The binder covers a largely nonpolar surface of an EthD domain-containing protein, formed by a helical stretch, the loop that follows it and the adjoining strands. The binder has 63 residues and meets this surface with two helices and a short C-terminal loop. All structures and changes in binding described here are computed predictions, and none has been checked by experiment.

Target sequence: MIKTIALAHRKPGLTREEYSKYWLETHAPLAARLIPYVKRYVQNHFVEVPGMEYEGDGIVEMWYDDIQSWQKSRDVVMSNKELAMDAANFVKMKAGNFWVVEEHVILDKMNKK

Starting binder sequence: QNYTDEELEAAFQMLIDYLQAVDKAEKELAKGPSGATYRRLREAKAKVKKYQDILIAVYGPYR

The predicted pose of the binder on its target:
Amino acid sequence: MIKTIALAHRKPGLTREEYSKYWLETHAPLAARLIPYVKRYVQNHFVEVPGMEYEGDGIVEMWYDDIQSWQKSRDVVMSNKELAMDAANFVKMKAGNFWVVEEHVILDKMNKK
Amino acid sequence: QNYTDEELEAAFQMLIDYLQAVDKAEKELAKGPSGATYRRLREAKAKVKKYQDILIAVYGPYR
């Protein structure tokens, strides 16, 4: 299983609150419906903490079975008109803000069976 | 790839503009055939592919 991570930046003219609301309430349902092969999709919305400064406005995480599944998903997503046009409403493009990783869970106390 | 933030933003704006041009031309052709409109549609689709290929290479903002 592989995971992708992206650092997201808001479109100029939006507040972070406007960006987060659009991302979660408008874009997320669309992305969840249209993005194929993804096994888990998580949006991380930055939380204001006194004394902390952040680059960007959020982090998106997606899980795929393997690199091939991710590459197929990427090709479909990047060719999708509806996703592209919706992204234009709230996203700023930034270079070098995307990673493909192997996730290693060292401790997990969130689920007890 | 070695695209700057400005080049990626421009490519994204071009993609959006040509996607809109494709939709407009397809709607015109639904009303009747036109050689000029077919040429515009073909050219707009080629531009869409060009900018999609650029944005695929850098994992685009669709997330």
């Amino acid at each position: 299983m592989i995971k992708t991570i992206a650092l997201a930046h808001r479109k100029p003219g939006l507040t972070r609150e406007e960006y987060s609301k659009y991302w979660l309430e408008t874009h997320a349902p669309l992305a969840a419906r249209l993005i194929p092969y993804v096994k888990r999709y998580v949006q991380n919305h930055f939380v204001e903490v006194p004394g902390m400064e952040y680059e960007g406005d959020g982090i998106v995480e997606m899980w795929y079975d393997d690199i091939q599944s991710w590459q197929k998903s990427r090709d479909v997503v990047m060719s999708n008109k509806e996703l592209a046009m919706d992204a234009a409403n709230f996203v700023k493009m930034k270079a070098g803000n995307f990673w493909v990783v192997e996730e290693h869970v060292i401790l997990d106390k969130m689920n007890k069976k | 790839q070695n695209y700057t933030d400005e080049e990626l933003e421009a490519a994204f704006q071009m993609l959006i503009d040509y996607l809109q041009a494709v939709d407009k031309a397809e709607k015109e052709l639904a009303k009747g055939p036109s050689g000029a409109t077919y040429r515009r549609l073909r050219e707009a689709k080629a531009k869409v592919k060009k900018y999609q290929d650029i944005l695929i290479a850098v994992y685009g903002p669709y997330r």

Each round alters the template, meaning the best design so far, and is judged against it. Substituted positions belong to the binder, as do all residues not marked as the target's.

Round 1 changes Q to S at position 52, in the second helix, where the glutamine rests against target S79. The predicted consequence is stronger binding, and the variant becomes the template. S52 lies against target M78 instead, while L19 takes up the contact with target S79. The shorter side chain may let the helices settle closer to this part of the surface.

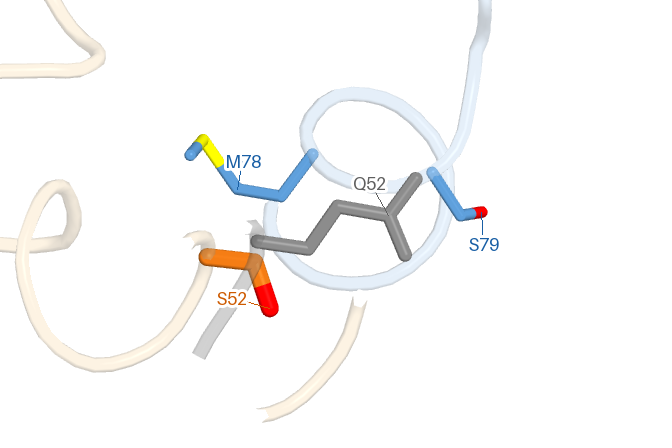
Q to S at position 52, with the old side chain in gray, the new one in orange and target M78 and S79 in blue. In every panel, a dashed line is a polar contact in that particular model; the discussion ignores those that don't recur across predictions.

Round 2 changes F to Q at position 12, in the first helix, where the ring packs against target A84, A87, A88 and M93. This is predicted to make a far poorer binder, and the template is retained. Q12 still touches target A88 and M93 and hydrogen-bonds to the backbone of target A84, but no longer reaches target A87. In this template, the new bond apparently does not repay the loss of aromatic packing.

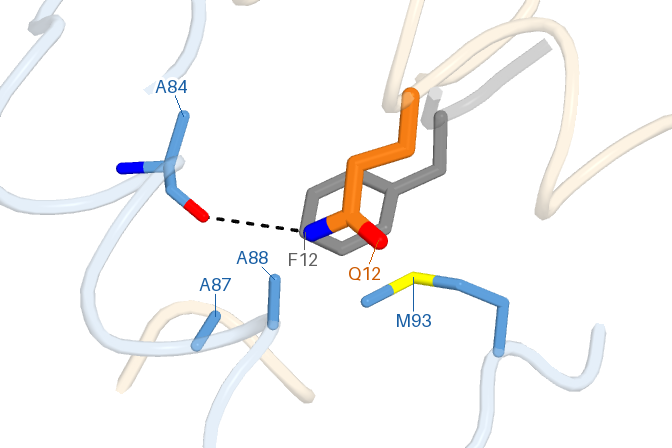
F to Q at position 12, beside target A84, A87, A88 and M93.

Round 3 combines I to L at position 16 with D to Q at position 23, both in the first helix. I16 touches target A84, and D23 forms a salt bridge with target K81. One would expect the variant to bind far more weakly, and it is set aside. It cannot be placed reliably on the target, so its contacts are unknown. Removing the charge and altering the branching could both matter, but their effects cannot be separated.

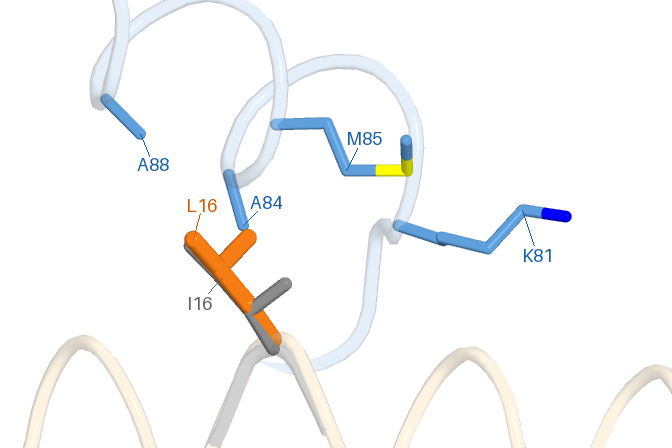
I to L at position 16, with the variant laid onto the template's pose near target K81, A84, M85 and A88.

Round 4 changes I to V at position 16, shortening the side chain that meets target A84. The substitution loosens predicted binding and is not kept. V16 still touches target A84, and Y59 and R63 even gain contacts, so the contacts do not explain the decline. Valine, one carbon smaller, may fill the space less completely.

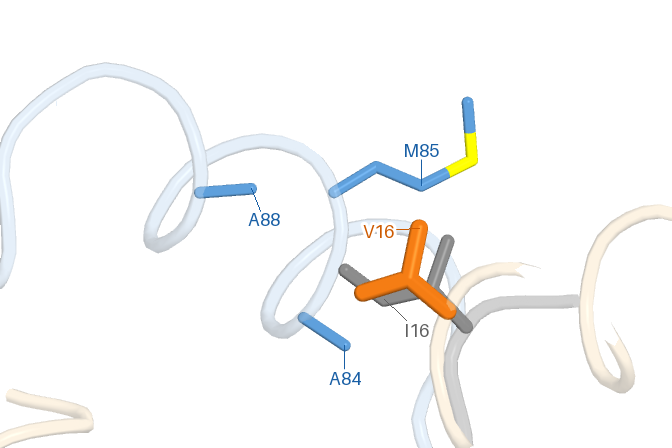
I to V at position 16, beside target A84, M85 and A88.

Round 5 pairs F to E at position 12 with P to W at position 61. F12 sits on target A84, A87, A88 and M93, while P61, in the terminal loop, touches target A8. The computed consequence is much weaker binding, and the template stands. No dependable bound arrangement emerges. A charge on a nonpolar patch and a bulky ring in place of a rigid proline are both plausible liabilities, though neither is isolated here.

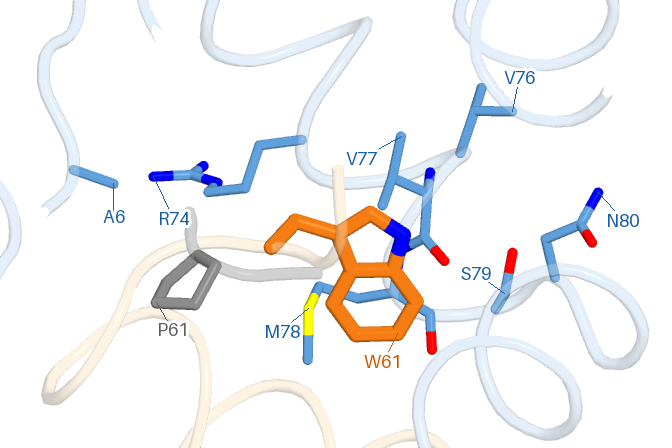
P to W at position 61, with the variant laid onto the template's pose near target A6, R74, V77 and M78.

Round 6 changes V to G at position 58, near the end of the second helix, where the valine only grazes target M93, K94 and A95. This is predicted to give a far better binder, which becomes the template. The backbone of G58 hydrogen-bonds to that of target G96. L55 also gains target M78, and R63 reaches target A6 and bonds to the backbone of target L7. Removing the side chain probably lets the main chains approach, outweighing glycine's usual cost in a helix.

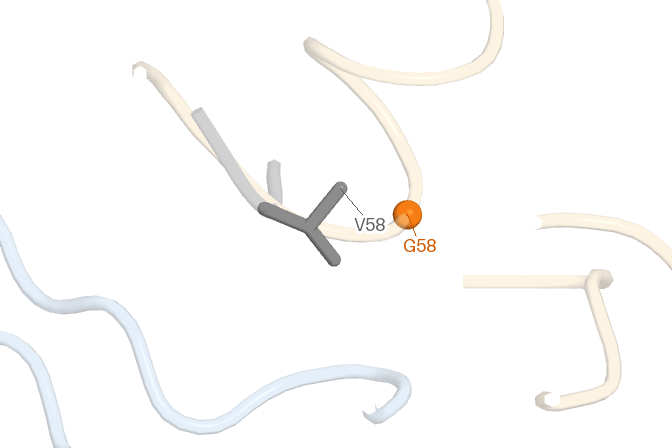
V to G at position 58, with the old binder laid onto the new pose and no target residue close enough to be drawn.

Round 7 returns to F to Q at position 12, now alongside G58, with the ring again starting on target A84, A87, A88 and M93. One would expect this variant to bind more tightly, and it is carried forward. Q12 keeps target A88 and M93, while L8, Y59 and P61 gain target M93, V91 and W70, respectively. The template differs from that of round 2 only at position 58, so the effect of glutamine depends on that residue. Perhaps the fit allowed by G58 is easier to achieve without the rigid ring.

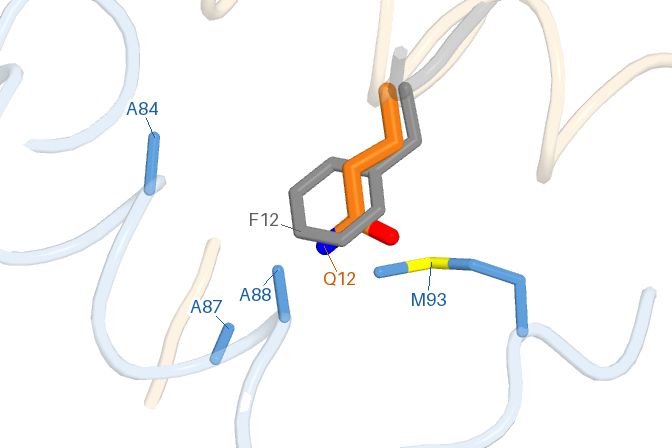
F to Q at position 12, shown with target A84, A87, A88 and M93.

Round 8 changes E to L at position 9, in the first helix, where the glutamate lies against target M93 and hydrogen-bonds to its backbone. The substitution greatly loosens modelled binding and is discarded. L9 finds no lasting contact, the binder shifts, D5 loses its bond to the backbone of target A95, and L8 leaves target M93 and A95. Leucine's side chain cannot hydrogen-bond, which probably frees this end of the helix from the target loop.

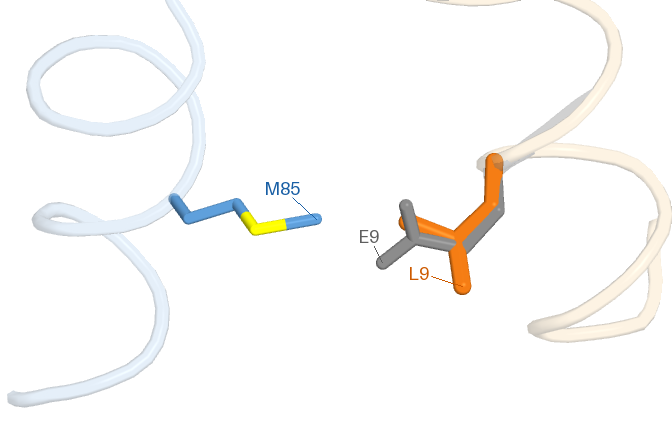
E to L at position 9, with the old binder laid onto the new pose and target M85 drawn.

Round 9 changes I to S at position 16, where the isoleucine now packs against target A84 and M85. The predicted consequence is far weaker binding, so I16 stays. S16 makes no persistent contact, and the binder moves, again losing the hold of D5 and L8 on target A95. Together with the valine result, this suggests that the site needs nonpolar bulk.

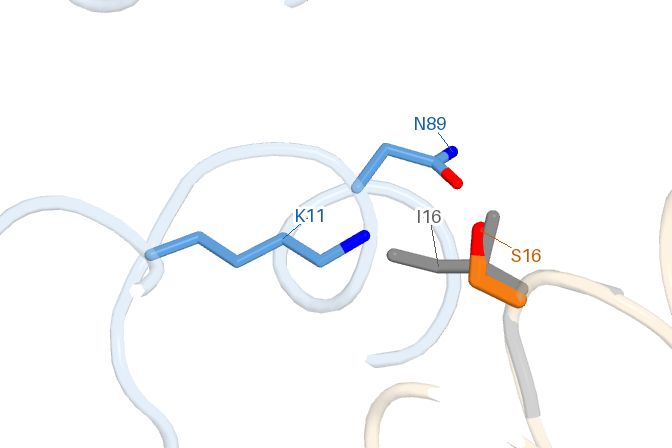
I to S at position 16, with the old binder laid onto the new pose and target K11 and N89 drawn.

Round 10 changes P to N at position 61, where the proline now nestles among target W70, R74, M78 and F98. This is predicted to leave a much poorer binder, and the template is unchanged. N61 has no stable partner, and R63 loses target A6 and its backbone bond to target H27. Proline probably both fills a largely nonpolar hollow and shapes the loop, roles that a flexible, polar asparagine would serve poorly.

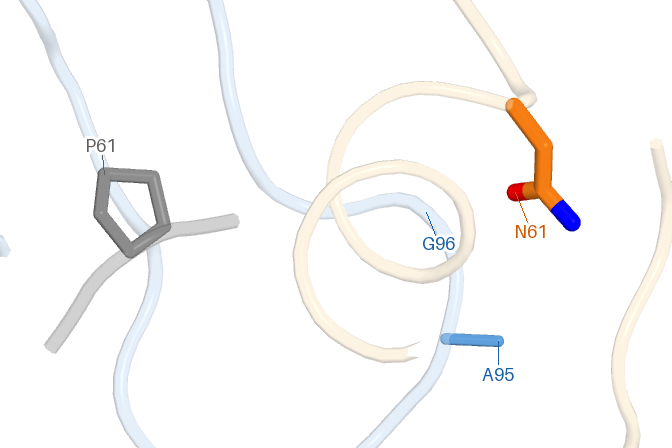
P to N at position 61, with the old binder laid onto the new pose and target A95 and G96 drawn.

Round 11 changes M to E at position 14, a first-helix site with no regular contact with the target. One would expect the variant to bind about as tightly as the template, which keeps M14. E14 does not engage the target either, which probably explains why the added charge is tolerated.

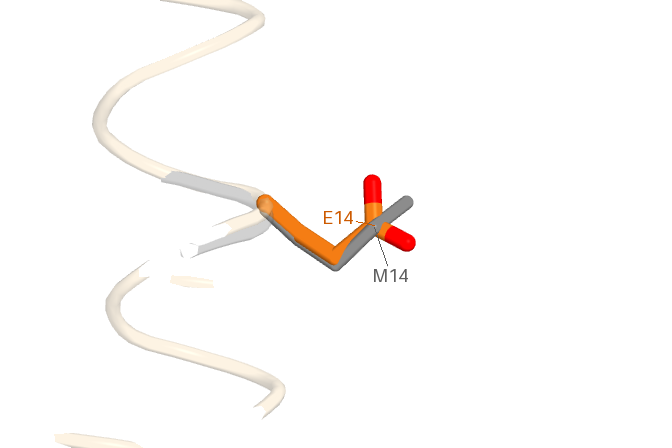
M to E at position 14, with no target residue near enough to be drawn.

Round 12 changes L to G at position 15, in the first helix, where the leucine just brushes target M78. The substitution sharply loosens predicted binding and is rejected. G15 has no lasting contact, P61 loses target W70, and E9 trades its bond to the backbone of target M93 for a salt bridge with target K92. So light a contact hardly accounts for the drop. Glycine in mid-helix may destabilize the binder or leave a cavity.

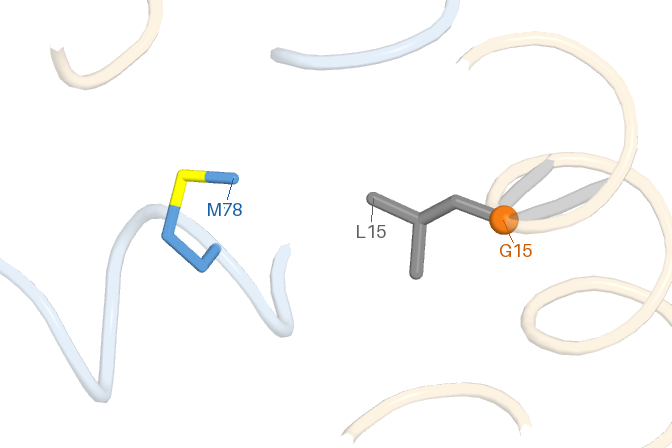
L to G at position 15, beside target M78.

Round 13 combines L to H at position 15 with Y to L at position 62. L15 skims target M78, while Y62, in the terminal loop, lies among target V77, M78, L83, A84 and A87. The computed consequence is stronger binding, and both substitutions enter the template. H15 packs against target M78 and hydrogen-bonds to its backbone, and L62 keeps the tyrosine's partners except target A87. Elsewhere, E9 switches from bonding the backbone of target M93 to pairing with target K92, Q20 meets target K81, and the R63 backbone bonds to target Y41. Histidine may add a polar anchor while retaining bulk, and leucine may suit the aliphatic pocket, but neither can be credited alone.

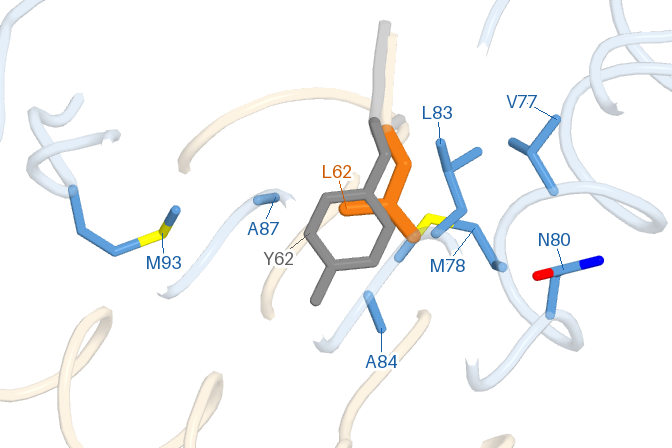
Y to L at position 62, among target V77, M78, L83, A84 and A87.

Round 14 changes L to S at position 19, in the first helix, where the leucine lies across target S79 and K81. This is predicted to yield a far poorer binder, and L19 is retained. The variant's position on the target is too uncertain to assign contacts. Serine is probably too short and polar to replace leucine's packing.

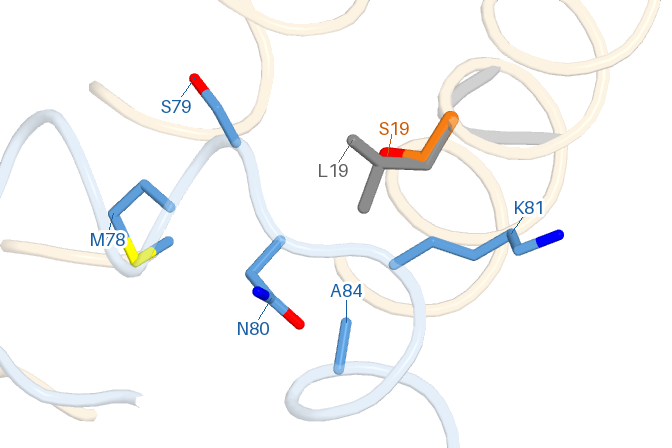
L to S at position 19, with the variant laid onto the template's pose near target M78, S79, N80, K81 and A84.

Round 15 changes R to H at position 63, the C terminus, where the arginine touches target A6 and V60 and its backbone bonds to target H27 and Y41. One would expect much weaker binding, and the variant is dropped. H63 meets target I35, V60 and M62 and keeps the bond to target Y41, but loses target A6 and H27. P61 also leaves target W70, and L62 leaves target L83 and A84. The shorter ring seems to fit only at the expense of the rest of the loop.

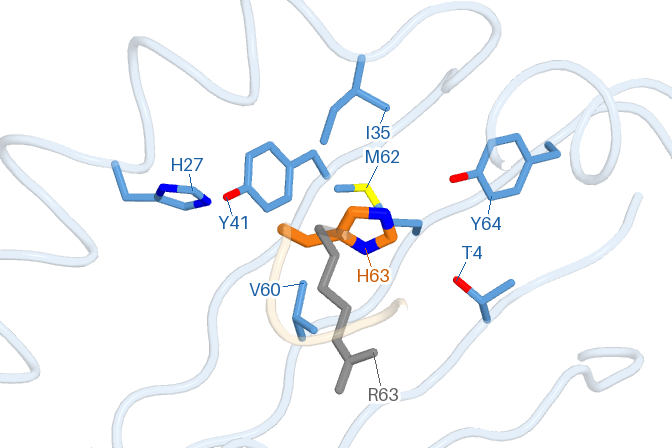
R to H at position 63, among target H27, I35, Y41, V60 and M62.

Round 16 changes Y to L at position 59, at the end of the second helix, where the tyrosine rests on target M93. The substitution greatly loosens computed binding and is not adopted. L59 still touches target M93, and only the bond from the R63 backbone to target Y41 is lost. The contacts explain little of so large an effect, although the broad ring may help to position the terminal loop.

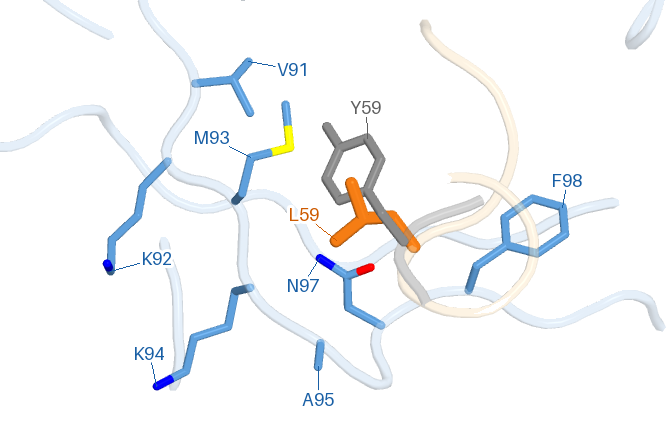
Y to L at position 59, near target V91, M93, A95 and F98.

The best design overall is the round 13 variant, which is predicted to bind far better than the start and has a confidently modelled interface. It carries F to Q at position 12, L to H at position 15, Q to S at position 52, V to G at position 58 and Y to L at position 62.

Final binder sequence: QNYTDEELEAAQQMHIDYLQAVDKAEKELAKGPSGATYRRLREAKAKVKKYSDILIAGYGPLR

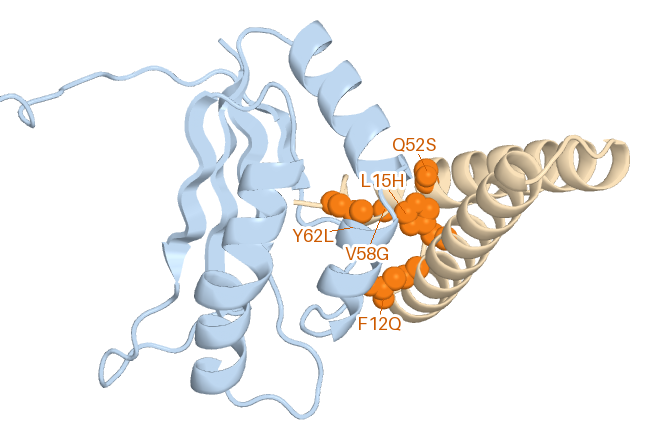
The whole final complex, with the target in pale blue, the binder in pale orange and the side chains that differ from the start as orange spheres.

Along the first helix, the predictions favor nonpolar packing flanked by acidic residues. I16 covers target A84 and M85, and L19 covers target S79 and K81, while D5, E9 and D23 pair with target K94, K92 and K81, respectively. Of these acids, only E9 is varied alone. Target M78 is a hub for H15, a small S52, L55, I56 and the terminal loop. Position 58 is best as glycine, whose backbone can meet target G96, and glutamine is favored over phenylalanine at position 12 only with that glycine present. At the C-terminal end, the predictions favor an aromatic Y59, a rigid P61 against target W70 and F98, a nonpolar residue at position 62 and the long R63 reaching the target's strands. They disfavor smaller side chains at positions 16 and 19, glycine at position 15, leucine at position 9 or 59, asparagine at position 61 and histidine at position 63. Position 14, away from the interface, accepts a charge with little predicted effect.